Side-chain swaps in a minibinder against a DUF1850 protein

The target is a DUF1850 domain-containing protein from the bacterium Thalassospira. Its binding site combines strands rich in tryptophan and leucine with loops that offer prolines, small polar side chains and exposed backbone. The binder is a 78-residue minibinder that lays two helices across this surface.

Target sequence: MGLCILTASKAISLAITAFTLSWMHSVEHTGWQEDYHITPAGLELVQARVKGSGAGMEPPPDAILKDDWWVYTPHLQPLPELNLAASGATGGGWHVCSPQLKNCLDLGEQAQAPIKVTPCDVDGPTGTVSAHG

Starting binder: QSYMAKLLELEQNMAHVQFMMGIAMKQYMEAKAKNGPGEDNEEEKALKKLIKKLYKRLMKLMKGYMKVFMAMLKAMLQ

Predicted structure:
Amino acid sequence: MGLCILTASKAISLAITAFTLSWMHSVEHTGWQEDYHITPAGLELVQARVKGSGAGMEPPPDAILKDDWWVYTPHLQPLPELNLAASGATGGGWHVCSPQLKNCLDLGEQAQAPIKVTPCDVDGPTGTVSAHG
Amino acid sequence: QSYMAKLLELEQNMAHVQFMMGIAMKQYMEAKAKNGPGEDNEEEKALKKLIKKLYKRLMKLMKGYMKVFMAMLKAMLQ
Repeated sequence: MGLCILTASKAISLAITAFTLSWMHSVEHTGWQEDYHITPAGLELVQARVKGSGAGMEPPPDAILKDDWWVYTPHLQPLPELNLAASGATGGGWHVCSPQLKNCLDLGEQAQAPIKVTPCDVDGPTGTVSAHG
Repeated sequence: QSYMAKLLELEQNMAHVQFMMGIAMKQYMEAKAKNGPGEDNEEEKALKKLIKKLYKRLMKLMKGYMKVFMAMLKAMLQ
């Protein structure tokens, strides 16, 4: 199992089974974090976190306020892909982090077409992206 | 900082919220089709809650976008 990321300029494959997708927008003091498991059925969103009372979200009954982050479970079926908008906002890029990676990936720091994130087969530590189907 | 930088930041956030809301709406319609007409089941109820939360966030982001956009126009016309 693995994760494939297609940007305007490159294809990246990661031999991971879980990741956190995050962004933080300084202008509105808002942020979003999403924990994913990579499964054969797709990208399973297991937890979401929203920063800032001004985000317009009511906390669910089981939400935990931690440094202005509300933590909850979205109850979605697995997603076949993510399409990440890359508007070119300064400091507004996407971060992909995993305990299985030494460093987070920074994506979408420059304006470009949406970044596609999909489950994929990765055959080894240095795996290459293979298009299936 | 610059009005354009603020608008680009808001646009990116709105785009992701719209994407997630579209997924939730599609999943709701699929779950409703499986359950059939009548009272929502637990999955349908949870999806409605999520859609309402995403809608509220989207409306707030859109309000912020319009506020910044109008401020930019006012500055340009002076």

The structures and effects on binding described here are a prediction model's plausible guesses, and none has been measured. Each mutant is built on and compared with the template, meaning the best design so far, which at first is the starting binder.

What does Q12M + E43Y do, with one swap in each helix?

Result: The pair is predicted to be severely damaging. In the template, binder Q12 rests against target A85 and W94 and hydrogen-bonds to both the side chain and backbone of target S87, while binder E43 hydrogen-bonds to target Q77. The mutant cannot be reliably placed on the target. Methionine cannot replace glutamine's hydrogen bonds, but either swap could be responsible.

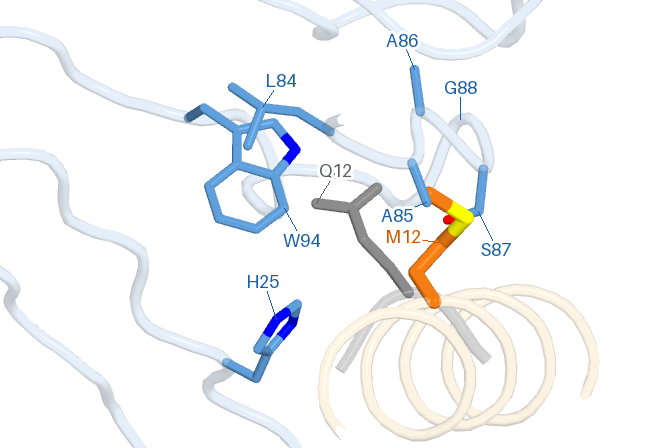
Q12M laid onto the template's pose near target A85, S87 and W94, with the old side chain gray, the new one orange and target residues blue. Only one of the repeated predictions is pictured each time, with dashes for its possible hydrogen bonds; the text counts only contacts that most of the models share.

How does E9L + R57V fare, replacing a charge in each helix with a hydrophobic side chain?

Result: It is predicted to be tolerated, and the template stays. Binder E9 hydrogen-bonds to target H25 and the backbone of S26 and V27, whereas leucine simply lies against target M24, H25, S26 and A89. Valine at binder position 57 loses arginine's contacts with target W32 and M57. Gains and losses may cancel.

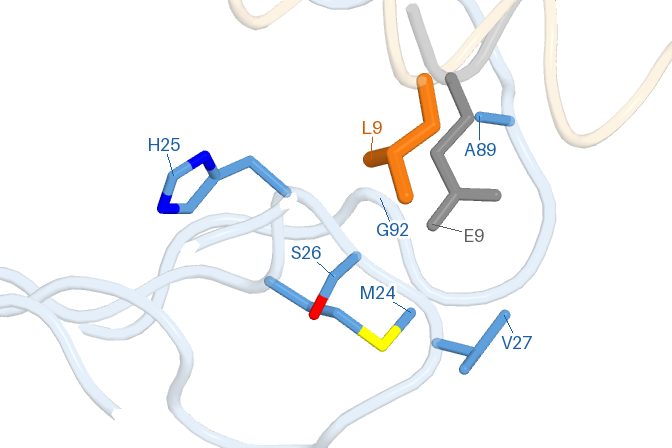
E9L beside target M24, H25, S26, V27 and A89.

What about H16F, in the middle of helix 1?

Result: The prediction is that this is highly damaging. Binder H16 sits against target W23, E34 and W94 and hydrogen-bonds to E34, and with phenylalanine no convincing complex forms. A ring alone seems insufficient, probably because the glutamate needs a polar partner.

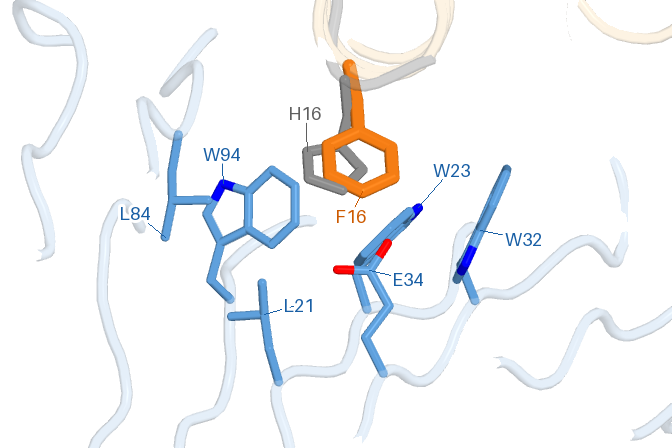
H16F laid onto the template's pose among target W23, E34 and W94.

What happens with K53M, on helix 2?

Result: This swap is predicted to be strongly advantageous. The lysine touches target P60, while methionine reaches both P60 and Y72, and binder K60 gains a contact with target G56. A flexible, uncharged chain plausibly suits the proline and tyrosine rings better than a charged one. K53M joins the template.

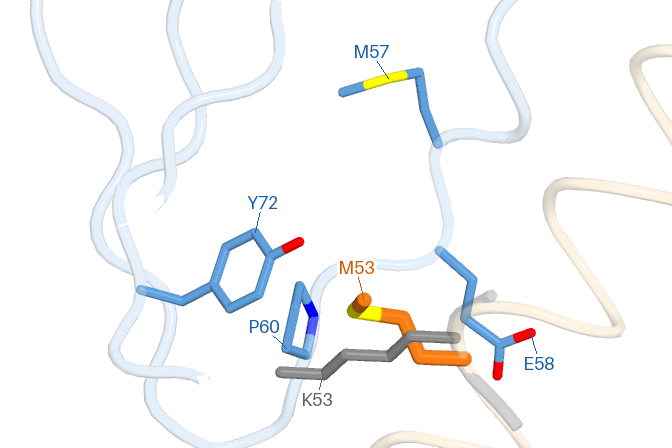
K53M next to target P60 and Y72.

How does Q27H, late in helix 1, affect the design?

Result: It is predicted to be very damaging. Binder Q27 lies along target L76 and Q77 and hydrogen-bonds to the Q77 backbone, but the mutant has no dependable docked position. Histidine is also polar, so the likely problem is that its rigid ring cannot match glutamine's geometry.

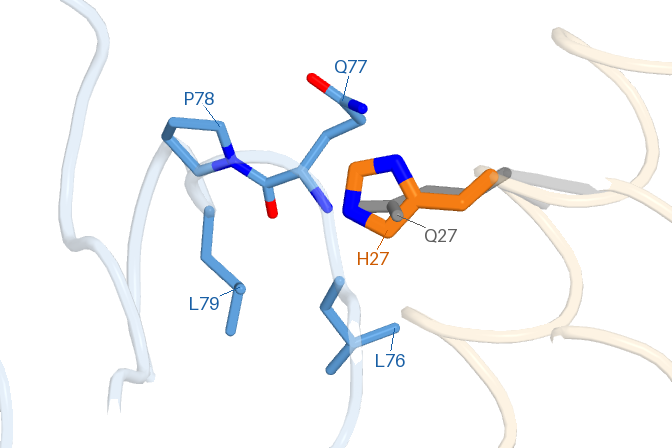
Q27H laid onto the template's pose by target L76, Q77, P78 and L79.

What comes of E9D + A15V, both on helix 1?

Result: Together they are predicted to be damaging. Binder E9 contacts target S26 in this template, and the shorter aspartate only grazes target H25, V27 and A89. Valine at binder position 15 firms up a faint contact with target A85. Lost reach at position 9 may outweigh that, though the swaps are not tested separately.

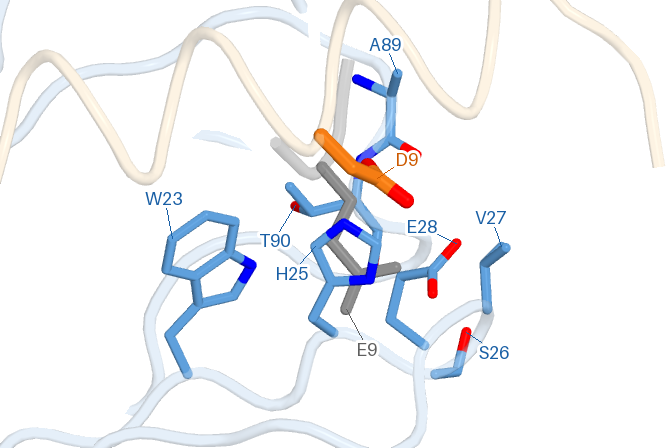
E9D near target H25, S26, V27 and A89.

What does H16N do, putting a small amide in place of the ring?

Result: Asparagine is predicted to be severely damaging. The template's histidine bonds to target E34 and leans on W94, while the mutant's placement becomes uncertain. Taken with H16F, this suggests the position needs histidine's shape and hydrogen bonding together.

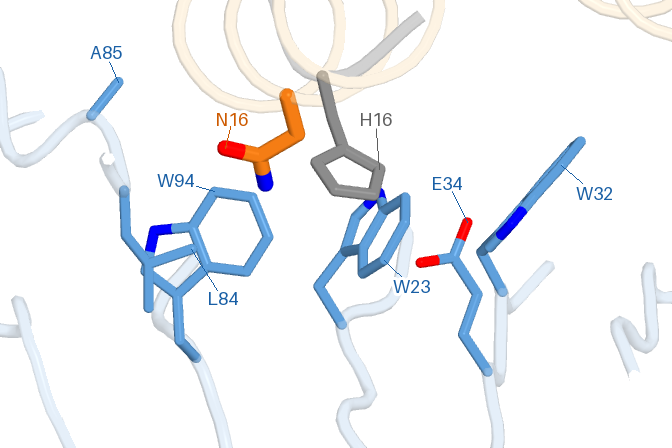
H16N with target W23, E34 and W94.

And L61W, a larger side chain on helix 2?

Result: The swap is predicted to be tolerated, with no real change, and is not kept. The leucine has no consistent target contact, while tryptophan reaches target H25 and W32. Extra contact does not automatically make a better design.

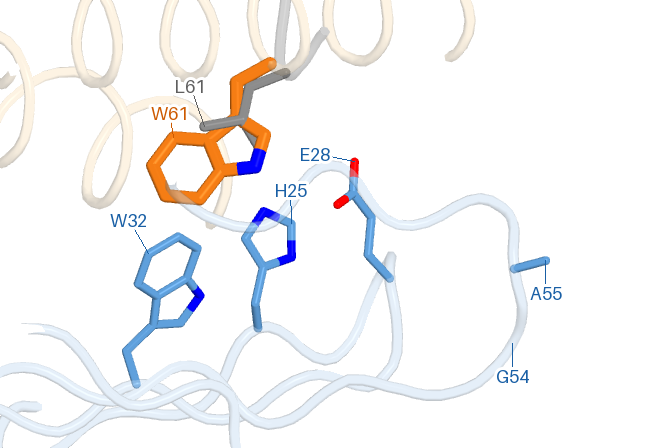
L61W beside target H25 and W32.

What if E11Q removes a charge from helix 1?

Result: The change is predicted to be damaging. Binder E11 only brushes target S87, and glutamine makes no lasting contact. Nearby, binder E9 loses its contact with target S26, so the effect may be indirect; position 11's own contacts explain little.

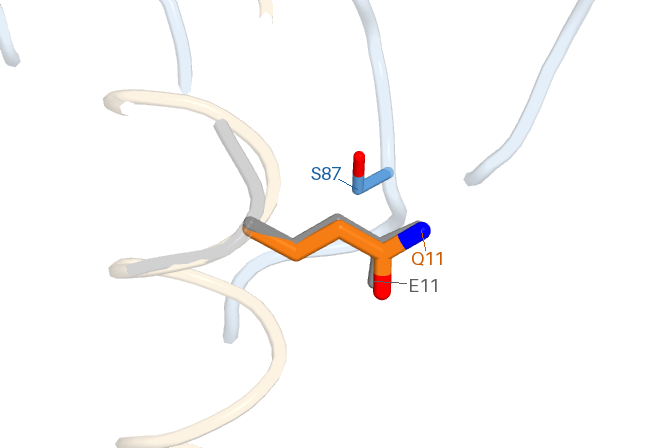
E11Q near target S87.

How about K6Q, which removes a charge near the start of that helix?

Result: This one is predicted to be advantageous. Neither the lysine in this template nor the glutamine holds a steady contact with the target, so the contacts do not explain the gain. The template now carries K6Q + K53M.

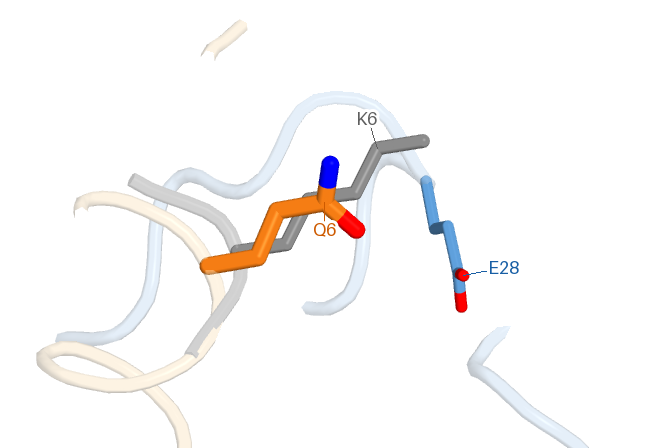
K6Q near target E28.

What does A24L do, farther along helix 1?

Result: Leucine is predicted to be highly damaging. Binder A24 just skims target L76, and the mutant finds no reliable fit on the target. There may be too little room for a larger side chain.

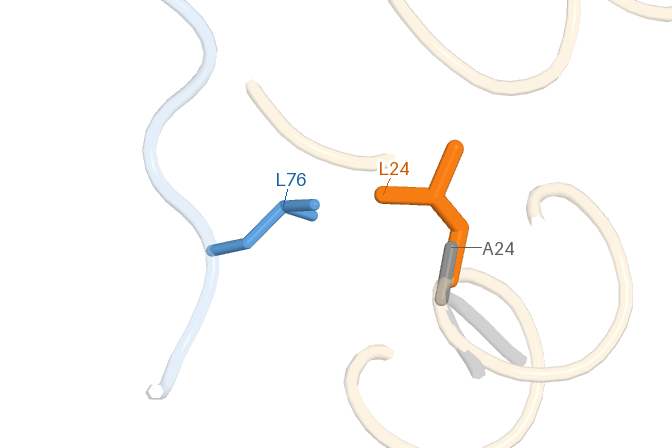
A24L beside target L76.

How does F19I fare, trading an aromatic ring on helix 1 for a branched chain?

Result: It is predicted to be strongly damaging. Binder F19 lies against target L82 and N83, whereas isoleucine hardly reaches N83. The neighbouring binder M20 also loses contact with target L79. The broad ring probably covers this strand in a way isoleucine cannot.

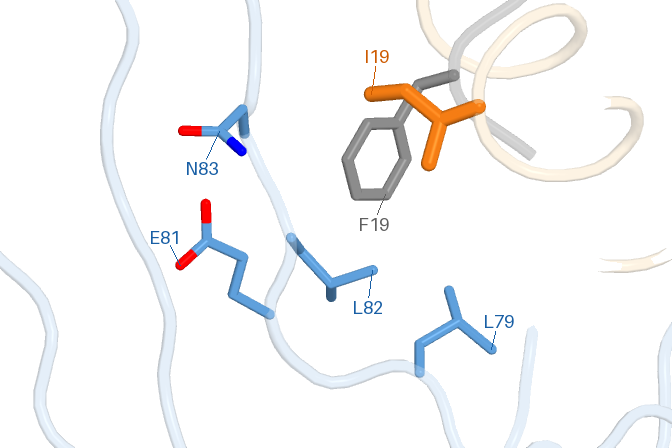
F19I with target L79, L82 and N83.

What follows from V17Y, which adds a ring to helix 1?

Result: The swap is predicted to be very damaging. The valine lightly touches target W32, and tyrosine makes fuller contact with it. That does not account for the loss, although crowding is one possibility.

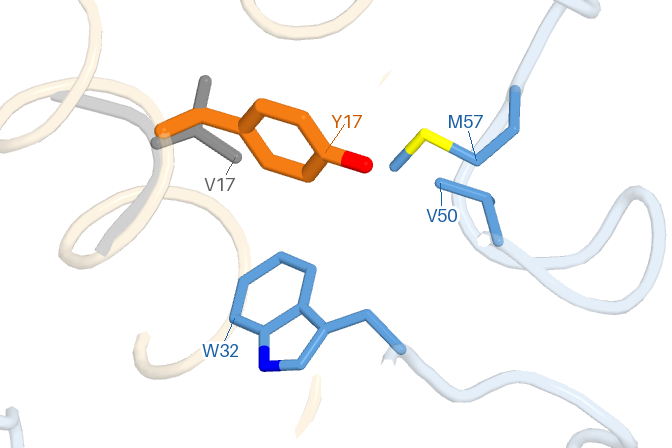
V17Y near target W32, V50 and M57.

What about Q12S, a shorter polar side chain on helix 1?

Result: Serine is predicted to be severely damaging. It hydrogen-bonds to target S87 but gives up glutamine's contacts with target A85 and W94. A hydrogen bond alone appears insufficient without the length to fill this spot.

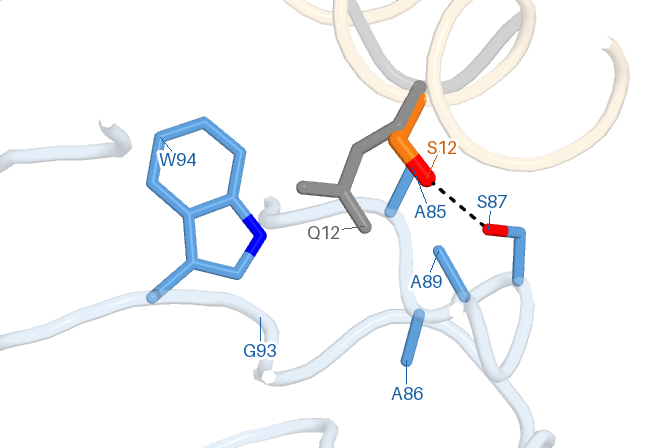
Q12S among target A85, S87 and W94.

What does A5D + L10Y do at the early end of helix 1?

Result: The combination is predicted to be advantageous. Binder A5 only grazes target T90, whereas aspartate sits against target A89 and T90 and hydrogen-bonds to T90's side chain and backbone. Binder L10 has no regular partner, but tyrosine meets target H25, V27 and E28 and hydrogen-bonds to E28. Binder N13 also gains contact with target H25. Both new side chains plausibly suit the polar groups of these loops, and neither can be credited alone. Both enter the template.

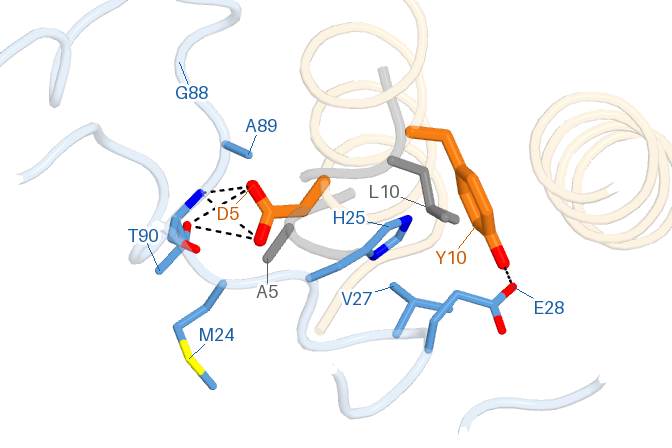
A5D and L10Y with target H25, V27, E28, A89 and T90.

How does A46S, adding a hydroxyl on helix 2, turn out?

Result: It is predicted to be tolerated, leaving the template as it is. Binder A46 rests on target H75, while serine only brushes target P74 and H75. Binder E9 also loses its hydrogen bond to the target V27 backbone, apparently at little cost.

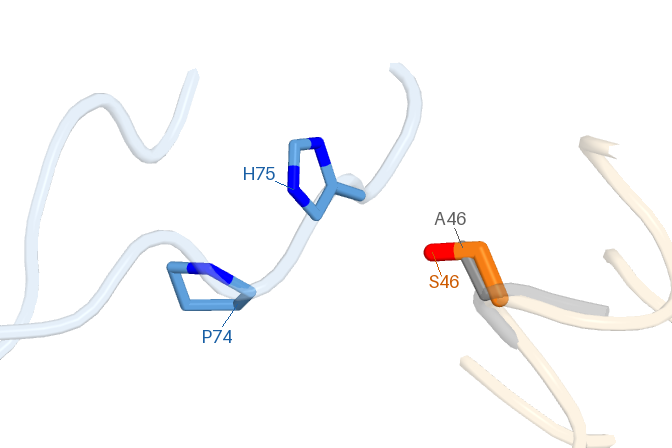
A46S beside target P74 and H75.

What about I23V + A46I, shrinking a side chain on helix 1 and enlarging one on helix 2?

Result: The pair is predicted to be tolerated, with no gain, and is not carried forward. Binder V23 keeps isoleucine's contact with target L79 and adds L76, while binder I46 meets target H75 as alanine does. Preserved nonpolar contact may be why so little changes.

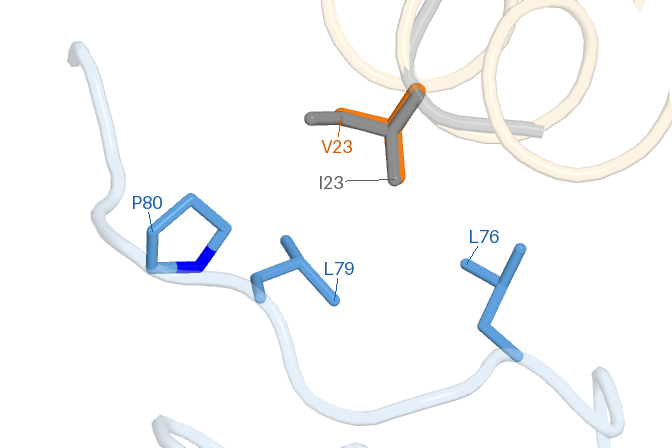
I23V near target L76, L79 and P80.

What does R57V do on its own?

Result: In this template it is predicted to be highly damaging. Binder R57 lies against target W32 and hydrogen-bonds to Y72, whereas valine touches only target M57. The interface also shifts: binder M53 and L54 come against target W32, binder N13 trades its hydrogen bond to target W23 for simple contact, and binder E9 and Y10 lose their respective backbone bond and contact with target V27. The same swap is tolerated alongside E9L in the starting binder, where R57 has no bond to Y72, so arginine's value probably depends on its surroundings.

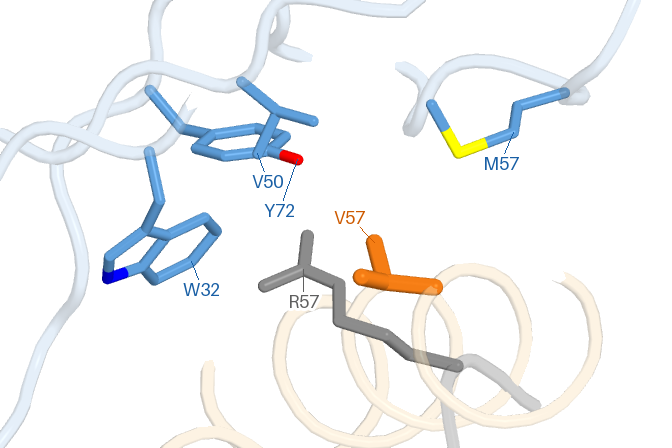
R57V with target W32, M57 and Y72.

The best design in the series carries A5D + K6Q + L10Y + K53M, a set predicted to be strongly advantageous over the starting binder.

Final binder: QSYMDQLLEYEQNMAHVQFMMGIAMKQYMEAKAKNGPGEDNEEEKALKKLIKMLYKRLMKLMKGYMKVFMAMLKAMLQ

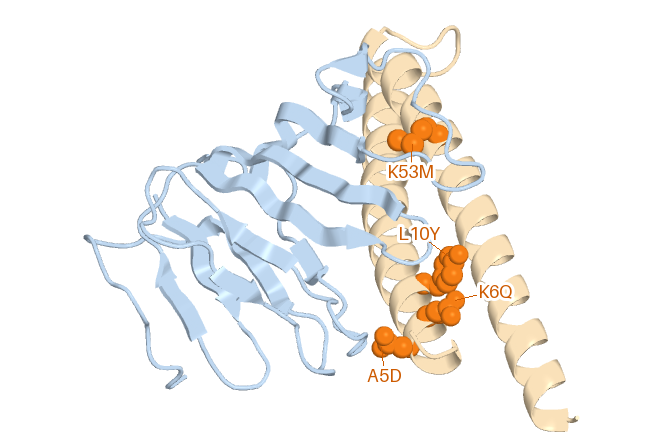
The final complex, with the target pale blue, the binder pale orange and side chains that differ from the start as orange spheres.

What does this target want from a binder? The predictions favor a closely fitted helix 1: Q12 reaching target A85, S87 and W94, H16 bonding to target E34 beside the tryptophans, F19 covering target L82 and N83, and Q27 bonding to the target Q77 backbone. At the early end, they favor D5 and Y10 together, hydrogen-bonding to target T90 and E28. They also prefer glutamine at binder position 6 and glutamate at 11, for less clear reasons.

On helix 2, the predictions favor uncharged M53 against target P60 and Y72 and, in that setting, a long R57 spanning target W32 and Y72. Binder positions 23, 46 and 61 accept the alternatives tried. The changes to avoid, by these predictions, are added bulk at binder positions 17 and 24 and replacements at 12, 16, 19 and 27 that keep only part of the original side chain's shape or chemistry.